Student: The target is an ArsR family transcriptional regulator from Pectobacterium, and the sequence may be just one domain of it. The binder is a nanobody, and I number each chain sequentially from its first residue shown.
Target sequence: MLNLPPKSLTDSFSPAISKIMQEDRRMRILHILIASPAQLTNEDVLKKALRIVGHAISSDLLRTEIMWGAEQGLLEAWNENDLYIVQLTQRGEDIGRGVANTSGVAQVSSET
Starting binder sequence: EVQLVESGGGLVQAGGSLRLSCVASGIYHGEVGIAWYRQPPGNERDWVATIPYNMDSLADSVKGRFTVSRDNAKNTLYLQMNSLEPEDTATYYCWDAHSTIWGQGTLVTVSS

The two are predicted to dock like this:
């Protein structure tokens, strides 16, 4: 029988943890695109890559993050045959590499 | 399943031209997300050209010399290479973001 933490205990950290996870996830999306051929991939590959780096999210949440990134000018997205194709913009690359910053995306340290 | 086959490589004198072809087989509905890469001897694969998105479609090193086009009837991507230089020597690959499939490559050697 699996005993999970009480729901009320995890709820006390939820808003701060959710913000940290969301901002990290958005930065990881930029990094995955930087490493992708043509700085471009499809949503299925992106979902699998995010899982590997600690962000196991639903397709609905991923599409929400893709649309947010597009609205911020960090990426472009096209739906072809019910599959999103996602490509990094120059601004998205600058933010992903730590050359620029934007609210809502975890910062890359420039001091490593 | 999509398969990609490149052809048209060979030995050419500096200043010459070649046209590479990438033939895709399988059911394919997208018009974007297909790209050319090249791998110079002893180096990493570098992006060369992408079927146009809202982004630059050509790498800076080949602008004005190379063009990319597509034959609508045959699922064939072309790379027209003009004013070839020895530094263009590489194995040229096509890649499809929808399937994440790479072609097997075609070797281009540019002699001085």
């Amino acid at each position: 029988m699996l005993n999970l933490p009480p729901k009320s205990l995890t709820d006390s950290f939820s808003p701060a943890i959710s913000k940290i996870m969301q901002e990290d996830r958005r930065m990881r999306i930029l990094h995955i695109l930087i490493a992708s051929p043509a700085q471009l991939t499809n949503e299925d590959v992106l979902k699998k890559a995010l899982r590997i780096v600690g962000h196991a999210i639903s397709s609905d949440l991923l599409r929400t993050e893709i649309m947010w990134g597009a609205e911020q000018g960090l990426l472009e997205a096209w739906n072809e045959n019910d599959l999103y194709i996602v490509q990094l913009t120059q601004r998205g690359e600058d933010i992903g590499r730590g050359v620029a910053n934007t609210s809502g995306v975890a910062q890359v340290s420039s001091e490593t | 399943e999509v398969q990609l086959v490149e052809s048209g490589g060979g030995l050419v004198q500096a200043g010459g031209s070649l046209r590479l072809s990438c033939v895709a087989s399988g059911i394919y509905h997208g018009e974007v997300g297909i790209a050319w890469y090249r791998q110079p001897p002893g180096n990493e694969r570098d992006w060369v050209a992408t079927i146009p998105y809202n982004m630059d479609s050509l790498a800076d090193s080949v602008k004005g010399r190379f063009t990319v086009s597509r034959d609508n009837a045959k699922n064939t991507l072309y790379l027209q290479m003009n004013s070839l230089e020895p530094e263009d020597t590489a194995t040229y690959y096509c890649w499809d973001a929808h399937s994440t499939i790479w072609g097997q490559g075609t070797l281009v050697t540019v002699s001085s």
How does the starting design sit?

Tutor: In the model, it covers a patch that mixes greasy and polar residues. Of the target's residues, P37, A38 and L40 form a greasy edge, W78 offers a broad aromatic surface, I85 lies nearby, and E76 and E80 bring negative charge. On the binder, framework residues Y37, W47 and W102 rest against P37 or A38, and Y37 also hydrogen-bonds to the backbone of A38. In CDR2, Y53 lies against W78 and N54 hydrogen-bonds to E76. In CDR3, W95 covers P37 and L40, A97 touches L40, and H98 reaches I85. The backbones of A97 and H98 both hydrogen-bond to N42. Everything here, from the poses to the binding outcomes, is inferred by computation and not observed in an experiment.

Student: Trial 1 is A to Y at position 97, in CDR3. Should the A97Y variant be considered a downgrade from the working design?

Tutor: Yes, a predicted downgrade, so the starting design stays. A97 touches L40 and its backbone hydrogen-bonds to N42. With tyrosine, the model finds no position it trusts, so no new contacts can be read. The likely problem is size: a large ring replaces a very small side chain.

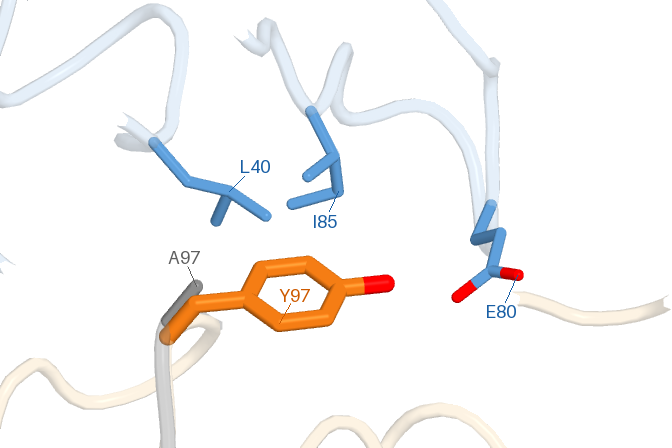
Close-up of A97Y on the earlier design's pose, with the old side chain gray, the new one orange and target residues L40, E80 and I85 blue. Throughout, dashed lines are the polar contacts of just the one model drawn; only those that persist from model to model count as bonds in the text.

Student: Trial 2 combines G to D at position 30 and V to F at position 32, both in CDR1, with A to R at position 97 and H to M at position 98 in CDR3. Is this set expected to increase the affinity of the binder for the target?

Tutor: No; a decrease is expected, and the starting design is kept. G30 and V32 only graze E80, while A97 and H98 supply the backbone bonds to N42 and the contacts with L40 and I85. The variant has no reliable pose. G30D puts a negative charge near the negative E80, which may hurt, but four mutations together can't be blamed separately.

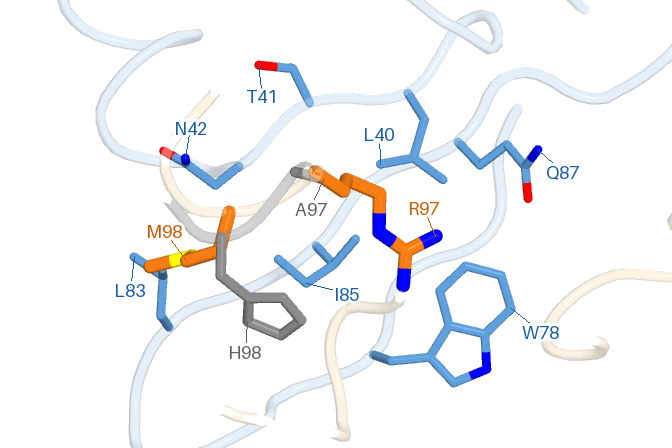
Close-up of A97R and H98M on the earlier design's pose, near target residues L40, N42, W78 and I85.

Student: Trial 3 is H to T at position 29 in CDR1, M to Q at position 55 in CDR2, and A to Y at position 97 with H to R at position 98 in CDR3. Claim: this variant and the working design bind the target about equally. True or false?

Tutor: False; the variant is predicted to bind worse, so nothing carries forward. H29 grazes N81 and M55 grazes L88 and Q90, so those two have little to lose. A97 and H98 hold the firmer contacts with L40, N42 and I85. The new arrangement can't be modelled with confidence. A97Y also lost on its own, so its bulk may contribute here, but the other three remain untested alone.

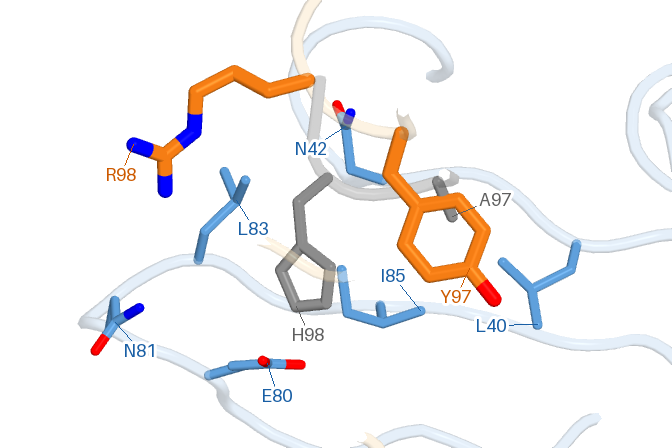
Close-up of A97Y and H98R near target residues L40, N42, E80 and I85.

Student: Trial 4 is V to R at position 32, in CDR1. Should we consider the V32R variant a downgrade from the working design?

Tutor: Yes, a downgrade by prediction, and V32 stays. V32 makes only slight contact with E80. Arginine's positive charge might seem a good match for that glutamate, yet the model doesn't place the variant reliably. The contacts don't explain why. Opposite charge alone is evidently no guarantee.

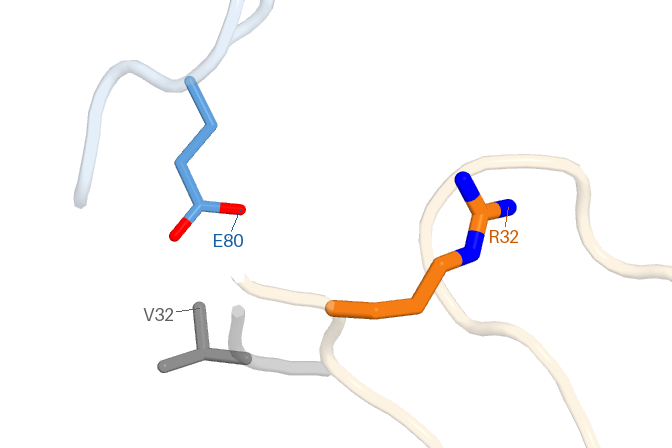
Close-up of V32R on the earlier design's pose, beside target residue E80.

Student: Trial 5 is G to E at position 30 and G to E at position 33, both in CDR1. Is the double mutation expected to increase the affinity of the binder for the target?

Tutor: No; a decrease is expected, and both glycines remain. G30 lightly touches E80 and G33 lightly touches L40. No dependable pose emerges for the variant. A plausible reason is charge: two new glutamates enter a region that already faces the target's E80. The trial doesn't show which one matters more.

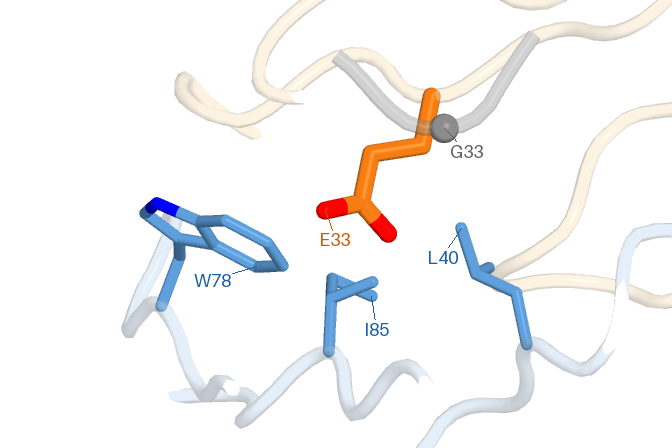
Close-up of G33E on the earlier design's pose, near target residues L40, W78 and I85.

Student: Trial 6 is N to I at position 54 in CDR2 and A to F at position 97 in CDR3. Claim: this variant and the working design bind the target about equally. True or false?

Tutor: False; the variant is predicted to bind worse, and the working design is unchanged. N54 hydrogen-bonds to E76, which isoleucine's side chain cannot do. A97 is the small residue against L40, and phenylalanine is much larger. Either change could be at fault, and the model gives no trustworthy pose to help decide.

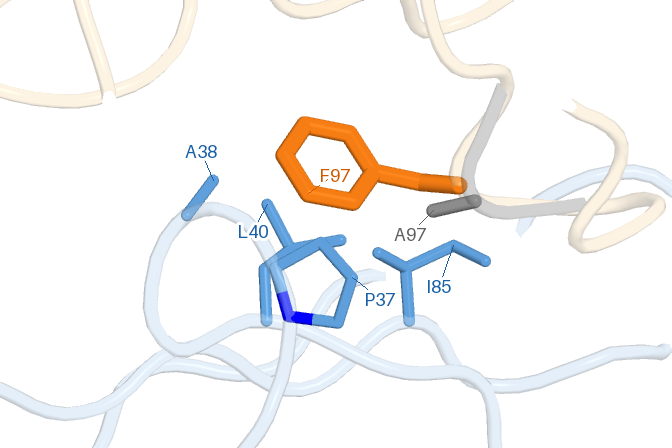
Close-up of A97F on the earlier design's pose, near target residues P37, A38, L40 and I85.

Student: Trial 7 is H to I at position 98, in CDR3. Should the H98I variant be considered a downgrade from the working design?

Tutor: Yes, a predicted downgrade, so H98 stays. Its side chain rests on I85 and its backbone hydrogen-bonds to N42. Isoleucine is greasy and might be expected to suit I85, but the variant's placement is uncertain. The contacts offer no clear reason for the loss.

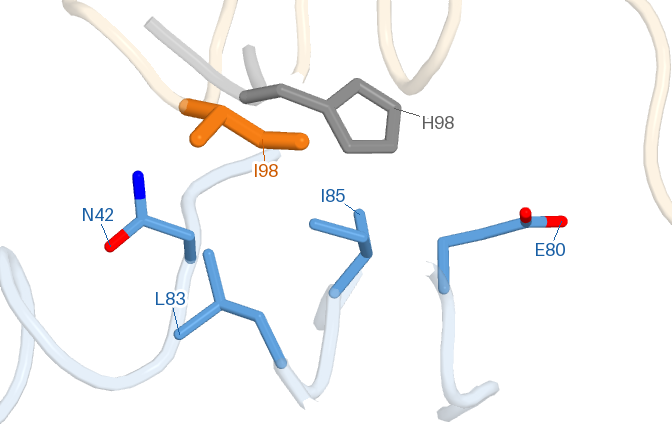
Close-up of H98I near target residues N42, E80, L83 and I85.

Student: Trial 8 is E to D at position 31 and G to K at position 33 in CDR1, plus Y to L at position 53 and M to L at position 55 in CDR2. Is this combination expected to increase the affinity of the binder for the target?

Tutor: No; a decrease is expected, and the starting design still leads. Y53 makes the main contact of the four, lying against W78. E31, G33 and M55 only skim E80, L40, and L88 with Q90, respectively. The variant can't be positioned with confidence. Swapping tyrosine for leucine removes an aromatic ring facing W78, a possible cause that this mixed set can't confirm.

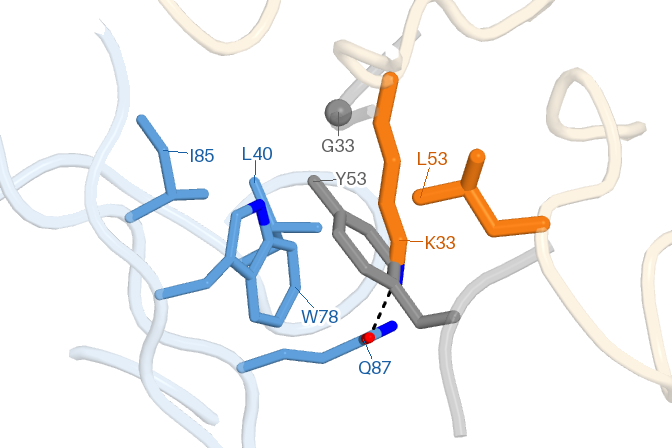
Close-up of G33K and Y53L near target residues L40, W78, I85 and Q87.

Student: Trial 9 is P to S at position 52 and M to R at position 55, both in CDR2. Claim: this variant and the working design bind the target about equally. True or false?

Tutor: False; the variant is predicted to bind far better, and it becomes the working design. P52 had no steady contact, whereas S52 touches W78 and hydrogen-bonds to Q87. M55 only brushed L88 and Q90, whereas R55 forms a salt bridge with E76. The new polar and charged partners probably help, though the pair was tested together and the credit can't be divided.

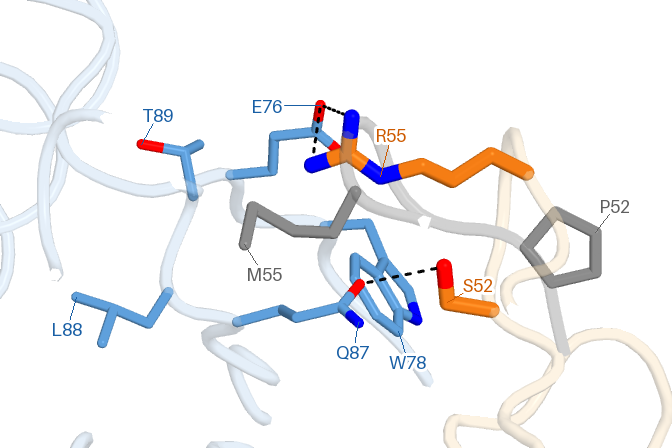
Close-up of P52S and M55R, with the old binder laid onto the new pose, near target residues E76, W78, Q87 and L88.

Student: Trial 10 builds on that, with S to Y at position 52 and Y to G at position 53. Should this variant be considered a downgrade from the working design?

Tutor: Yes, a large downgrade by prediction, so S52 and Y53 stay. S52 contacts W78 and hydrogen-bonds to Q87, and Y53 also lies against W78. The model loses its confident placement when both change. Glycine has no side chain to cover W78, and tyrosine is far bulkier than serine. Either could contribute.

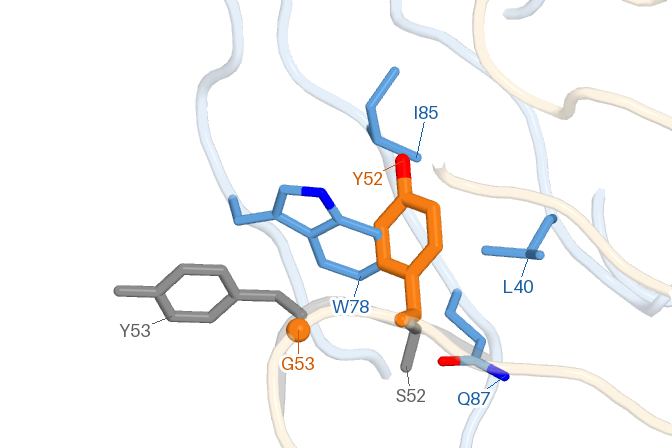
Close-up of S52Y and Y53G on the earlier design's pose, near target residues L40, W78, I85 and Q87.

Student: Trial 11 is V to S at position 32, in CDR1. Is V32S expected to increase the affinity of the binder for the target?

Tutor: Yes, an increase is expected, and S32 joins the working design. V32 only grazed W78 and E80. S32 hydrogen-bonds to both, and its backbone bonds to E80 as well. The backbone of E31 gains a bond to E80, while S52 gives up its contact with W78. A small polar side chain seems to suit this spot better than a greasy one.

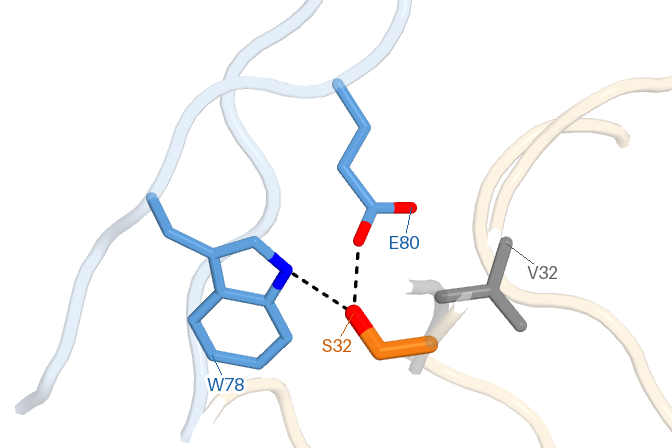
Close-up of V32S near target residues W78 and E80.

Student: Trial 12 is S to T at position 32 in CDR1, with T to I at position 50, S to Y at position 52 and N to R at position 54 in CDR2. Claim: this variant and the working design bind the target about equally. True or false?

Tutor: False; the variant is predicted to bind far worse, and all four mutations are dropped. S32 holds the bonds to W78 and E80, and S52 holds the one to Q87. T50 and N54 make only light contacts, N54 with E76. No firm pose replaces these. Bulk at position 52 is one suspect, since S52Y also appeared in the failed pair of trial 10, but it has never been tested alone.

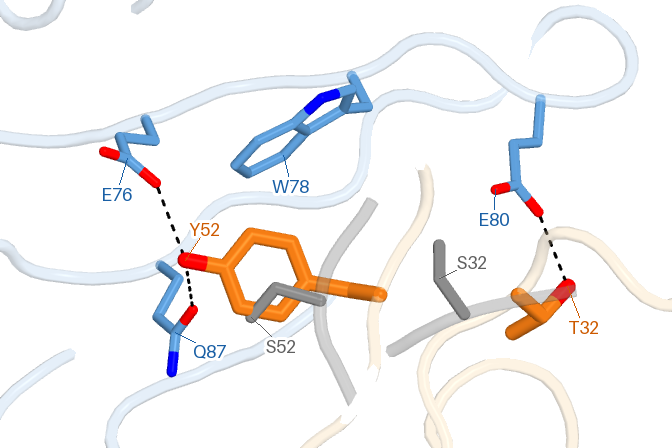
Close-up of S32T and S52Y near target residues E76, W78, E80 and Q87.

Student: Trial 13 is W to P at position 95, in CDR3. Should the W95P variant be considered a downgrade from the working design?

Tutor: Yes, a large predicted downgrade, so W95 stays. The tryptophan covers P37 and L40, and the model has no secure pose without it. Proline is much smaller and not aromatic, so it probably leaves that greasy edge poorly covered. As the only change, it carries the whole loss.

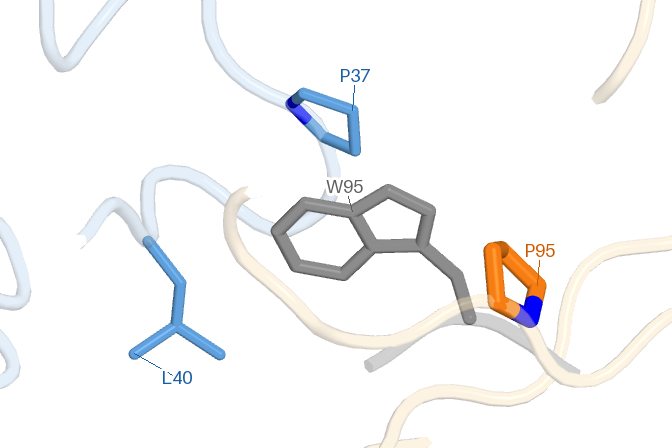
Close-up of W95P on the earlier design's pose, near target residues P37 and L40.

Student: Trial 14 is H to A at position 98, in CDR3. Is H98A expected to increase the affinity of the binder for the target?

Tutor: No; no change is expected, and the working design keeps H98. The histidine side chain touches I85 and E80 and hydrogen-bonds to E80. Alanine loses all of that but keeps the backbone bond to N42. The side chain therefore seems to add little overall, although H98I shows that not every replacement is tolerated.

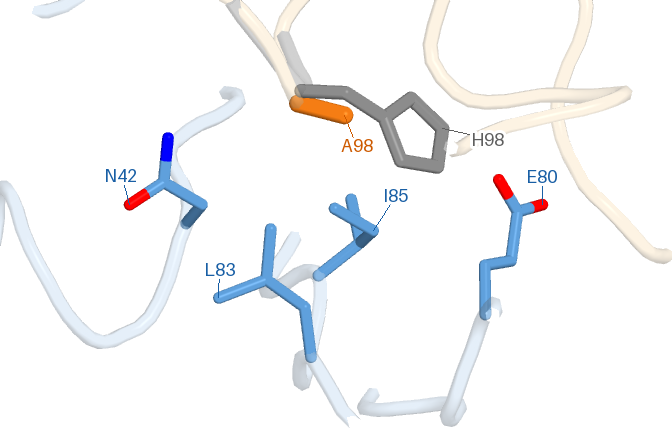
Close-up of H98A near target residues N42, E80, L83 and I85.

Student: Trial 15 is Y to W at position 53, in CDR2. Claim: the Y53W variant and the working design bind the target about equally. True or false?

Tutor: True, about equally, by prediction, and Y53 is retained. Tyrosine and tryptophan both lie against W78. One aromatic side chain replaces another, which probably explains the even result.

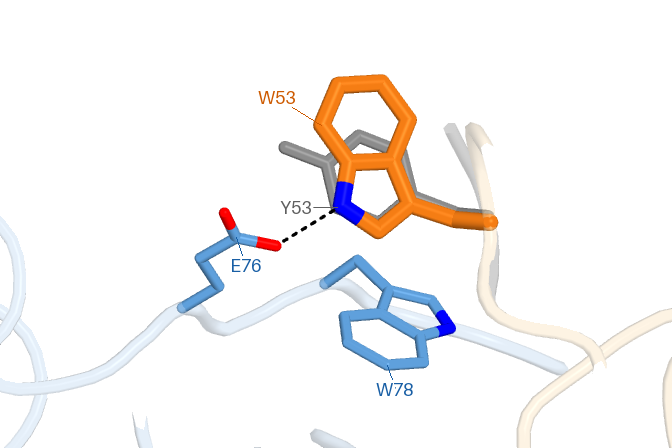
Close-up of Y53W near target residues E76 and W78.

Student: Trial 16 is A to V at position 35, in CDR1. Should the A35V variant be considered a downgrade from the working design?

Tutor: No, essentially a lateral move in the predictions, so A35 stays. A35 barely reaches A38, while the larger V35 makes proper contact with it. In the same model, E31 comes close to E80, and two negative charges repel. That may cancel the small gain.

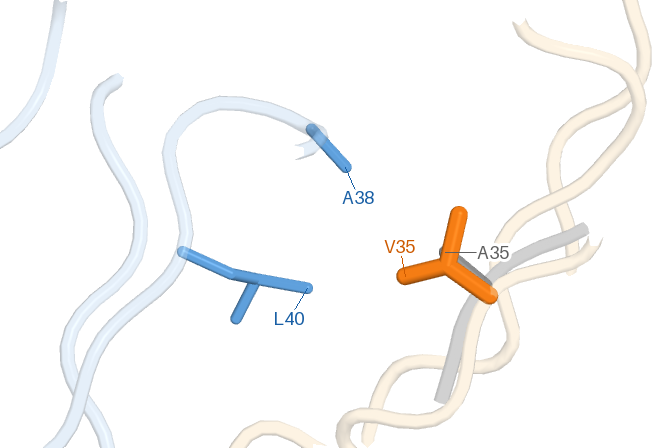
Close-up of A35V near target residues A38 and L40.

Student: Trial 17 is H to I at position 29 and S to R at position 32 in CDR1, Y to R at position 53 in CDR2, and H to P at position 98 in CDR3. Is this set expected to increase the affinity of the binder for the target?

Tutor: No; a large decrease is expected, and the working design stands. H29 has no steady contact to lose. S32 bonds to W78 and E80, Y53 covers W78, and H98 contacts N42, E80 and I85. The variant has no convincing pose. Arginine at position 32 also lost alone in trial 4, in an earlier background, so it is a suspect but not a proven cause.

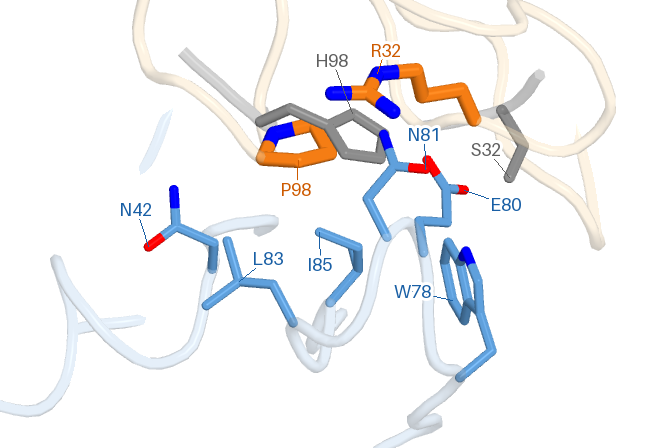
Close-up of S32R and H98P near target residues N42, W78, E80 and I85.

Student: Trial 18 is G to S at position 33 in CDR1, Y to R at position 53 and N to V at position 54 in CDR2, and H to A at position 98 in CDR3. Claim: this variant and the working design bind the target about equally. True or false?

Tutor: False; the variant is predicted to bind better, and it becomes the working design. G33 made only faint contacts, whereas S33 hydrogen-bonds to E80 through both side chain and backbone. R53 still covers W78, V54 now touches E76 and W78, and A98 keeps its backbone bond to N42. W47, T50 and S52 also gain contacts, while E31 and S32 lose some of their bonds to E80 and W78. The gains probably outweigh the losses, but no single mutation can claim the credit.

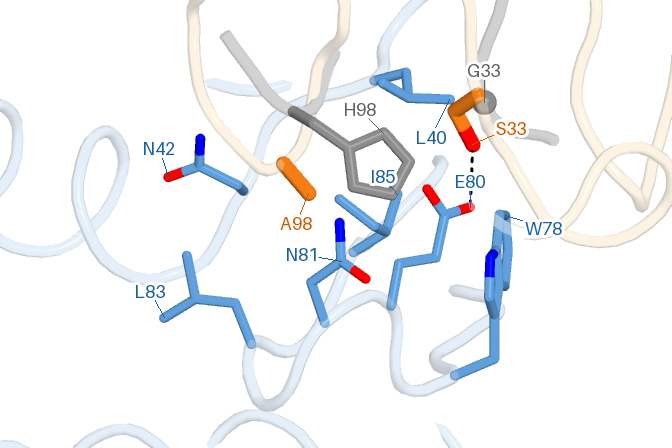
Close-up of G33S and H98A near target residues N42, W78, E80 and I85.

Student: Trial 19 is S to G at position 32 in CDR1 and T to I at position 50 in CDR2. Should this variant be considered a downgrade from the working design?

Tutor: Yes, a large downgrade by prediction, so S32 and T50 stay. S32 was only grazing E80, and G32 does the same. I50 keeps T50's contact with A38 and adds L40, while S57 loses A38. Those small shifts don't explain so large a drop.

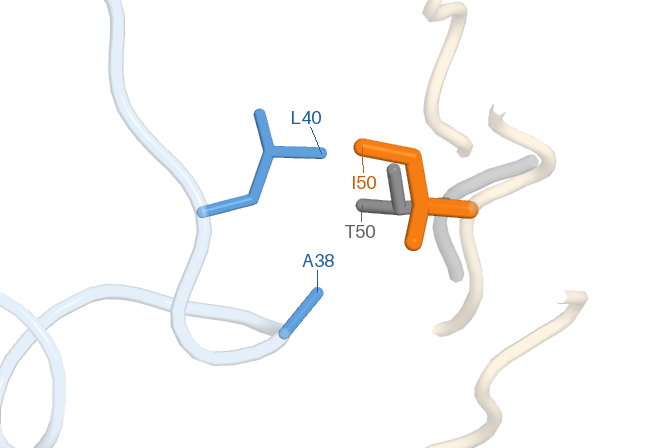
Close-up of T50I near target residues A38 and L40.

Student: Which design is the overall best?

Tutor: The one from trial 18, predicted to bind far better than the start. It carries V32S, G33S, P52S, Y53R, N54V, M55R and H98A.
Final binder sequence: EVQLVESGGGLVQAGGSLRLSCVASGIYHGESSIAWYRQPPGNERDWVATISRVRDSLADSVKGRFTVSRDNAKNTLYLQMNSLEPEDTATYYCWDAASTIWGQGTLVTVSS

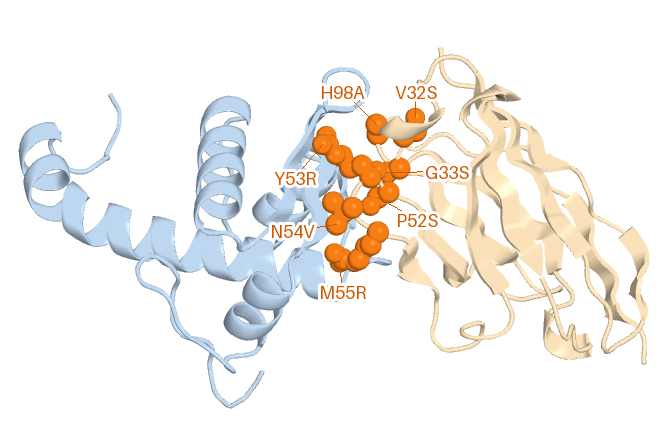
The whole final complex, with the target pale blue, the binder pale orange and the side chains that differ from the start shown as orange spheres.

Student: What does this target want from a binder?

Tutor: The predictions favor a CDR2 that covers W78 while offering polar groups around it. S52 touches W78 and bonds to Q87. R55 lies on Q87 and its side chain bonds to the backbone of L88, having paired with E76 when it first appeared. Position 53 accepts tyrosine or tryptophan equally, and arginine works within the final set. V54 also belongs to that set, so its own value is unproven.

Near E80, small polar side chains look best. S32 helped on its own, and S33 came in with a winning group. Arginine at 32 lost alone, and added acids nearby appeared only in losing sets. D96 still sits close to E80 in the final model, an unresolved clash of like charges.

In CDR3, the predictions favor keeping A97 small, since tyrosine there lost alone. Alanine is enough at 98, where the backbone bond to N42 matters more than histidine's side chain, but isoleucine lost. W95 is worth keeping: replacing it with proline was costly, even though its contacts are not among the steady ones in the final pose. Along the greasy edge, W47, T50 and S57 all touch A38. Isoleucine at 50 and tyrosine at 52 appeared only in sets with large predicted losses, so both are best avoided until tested alone.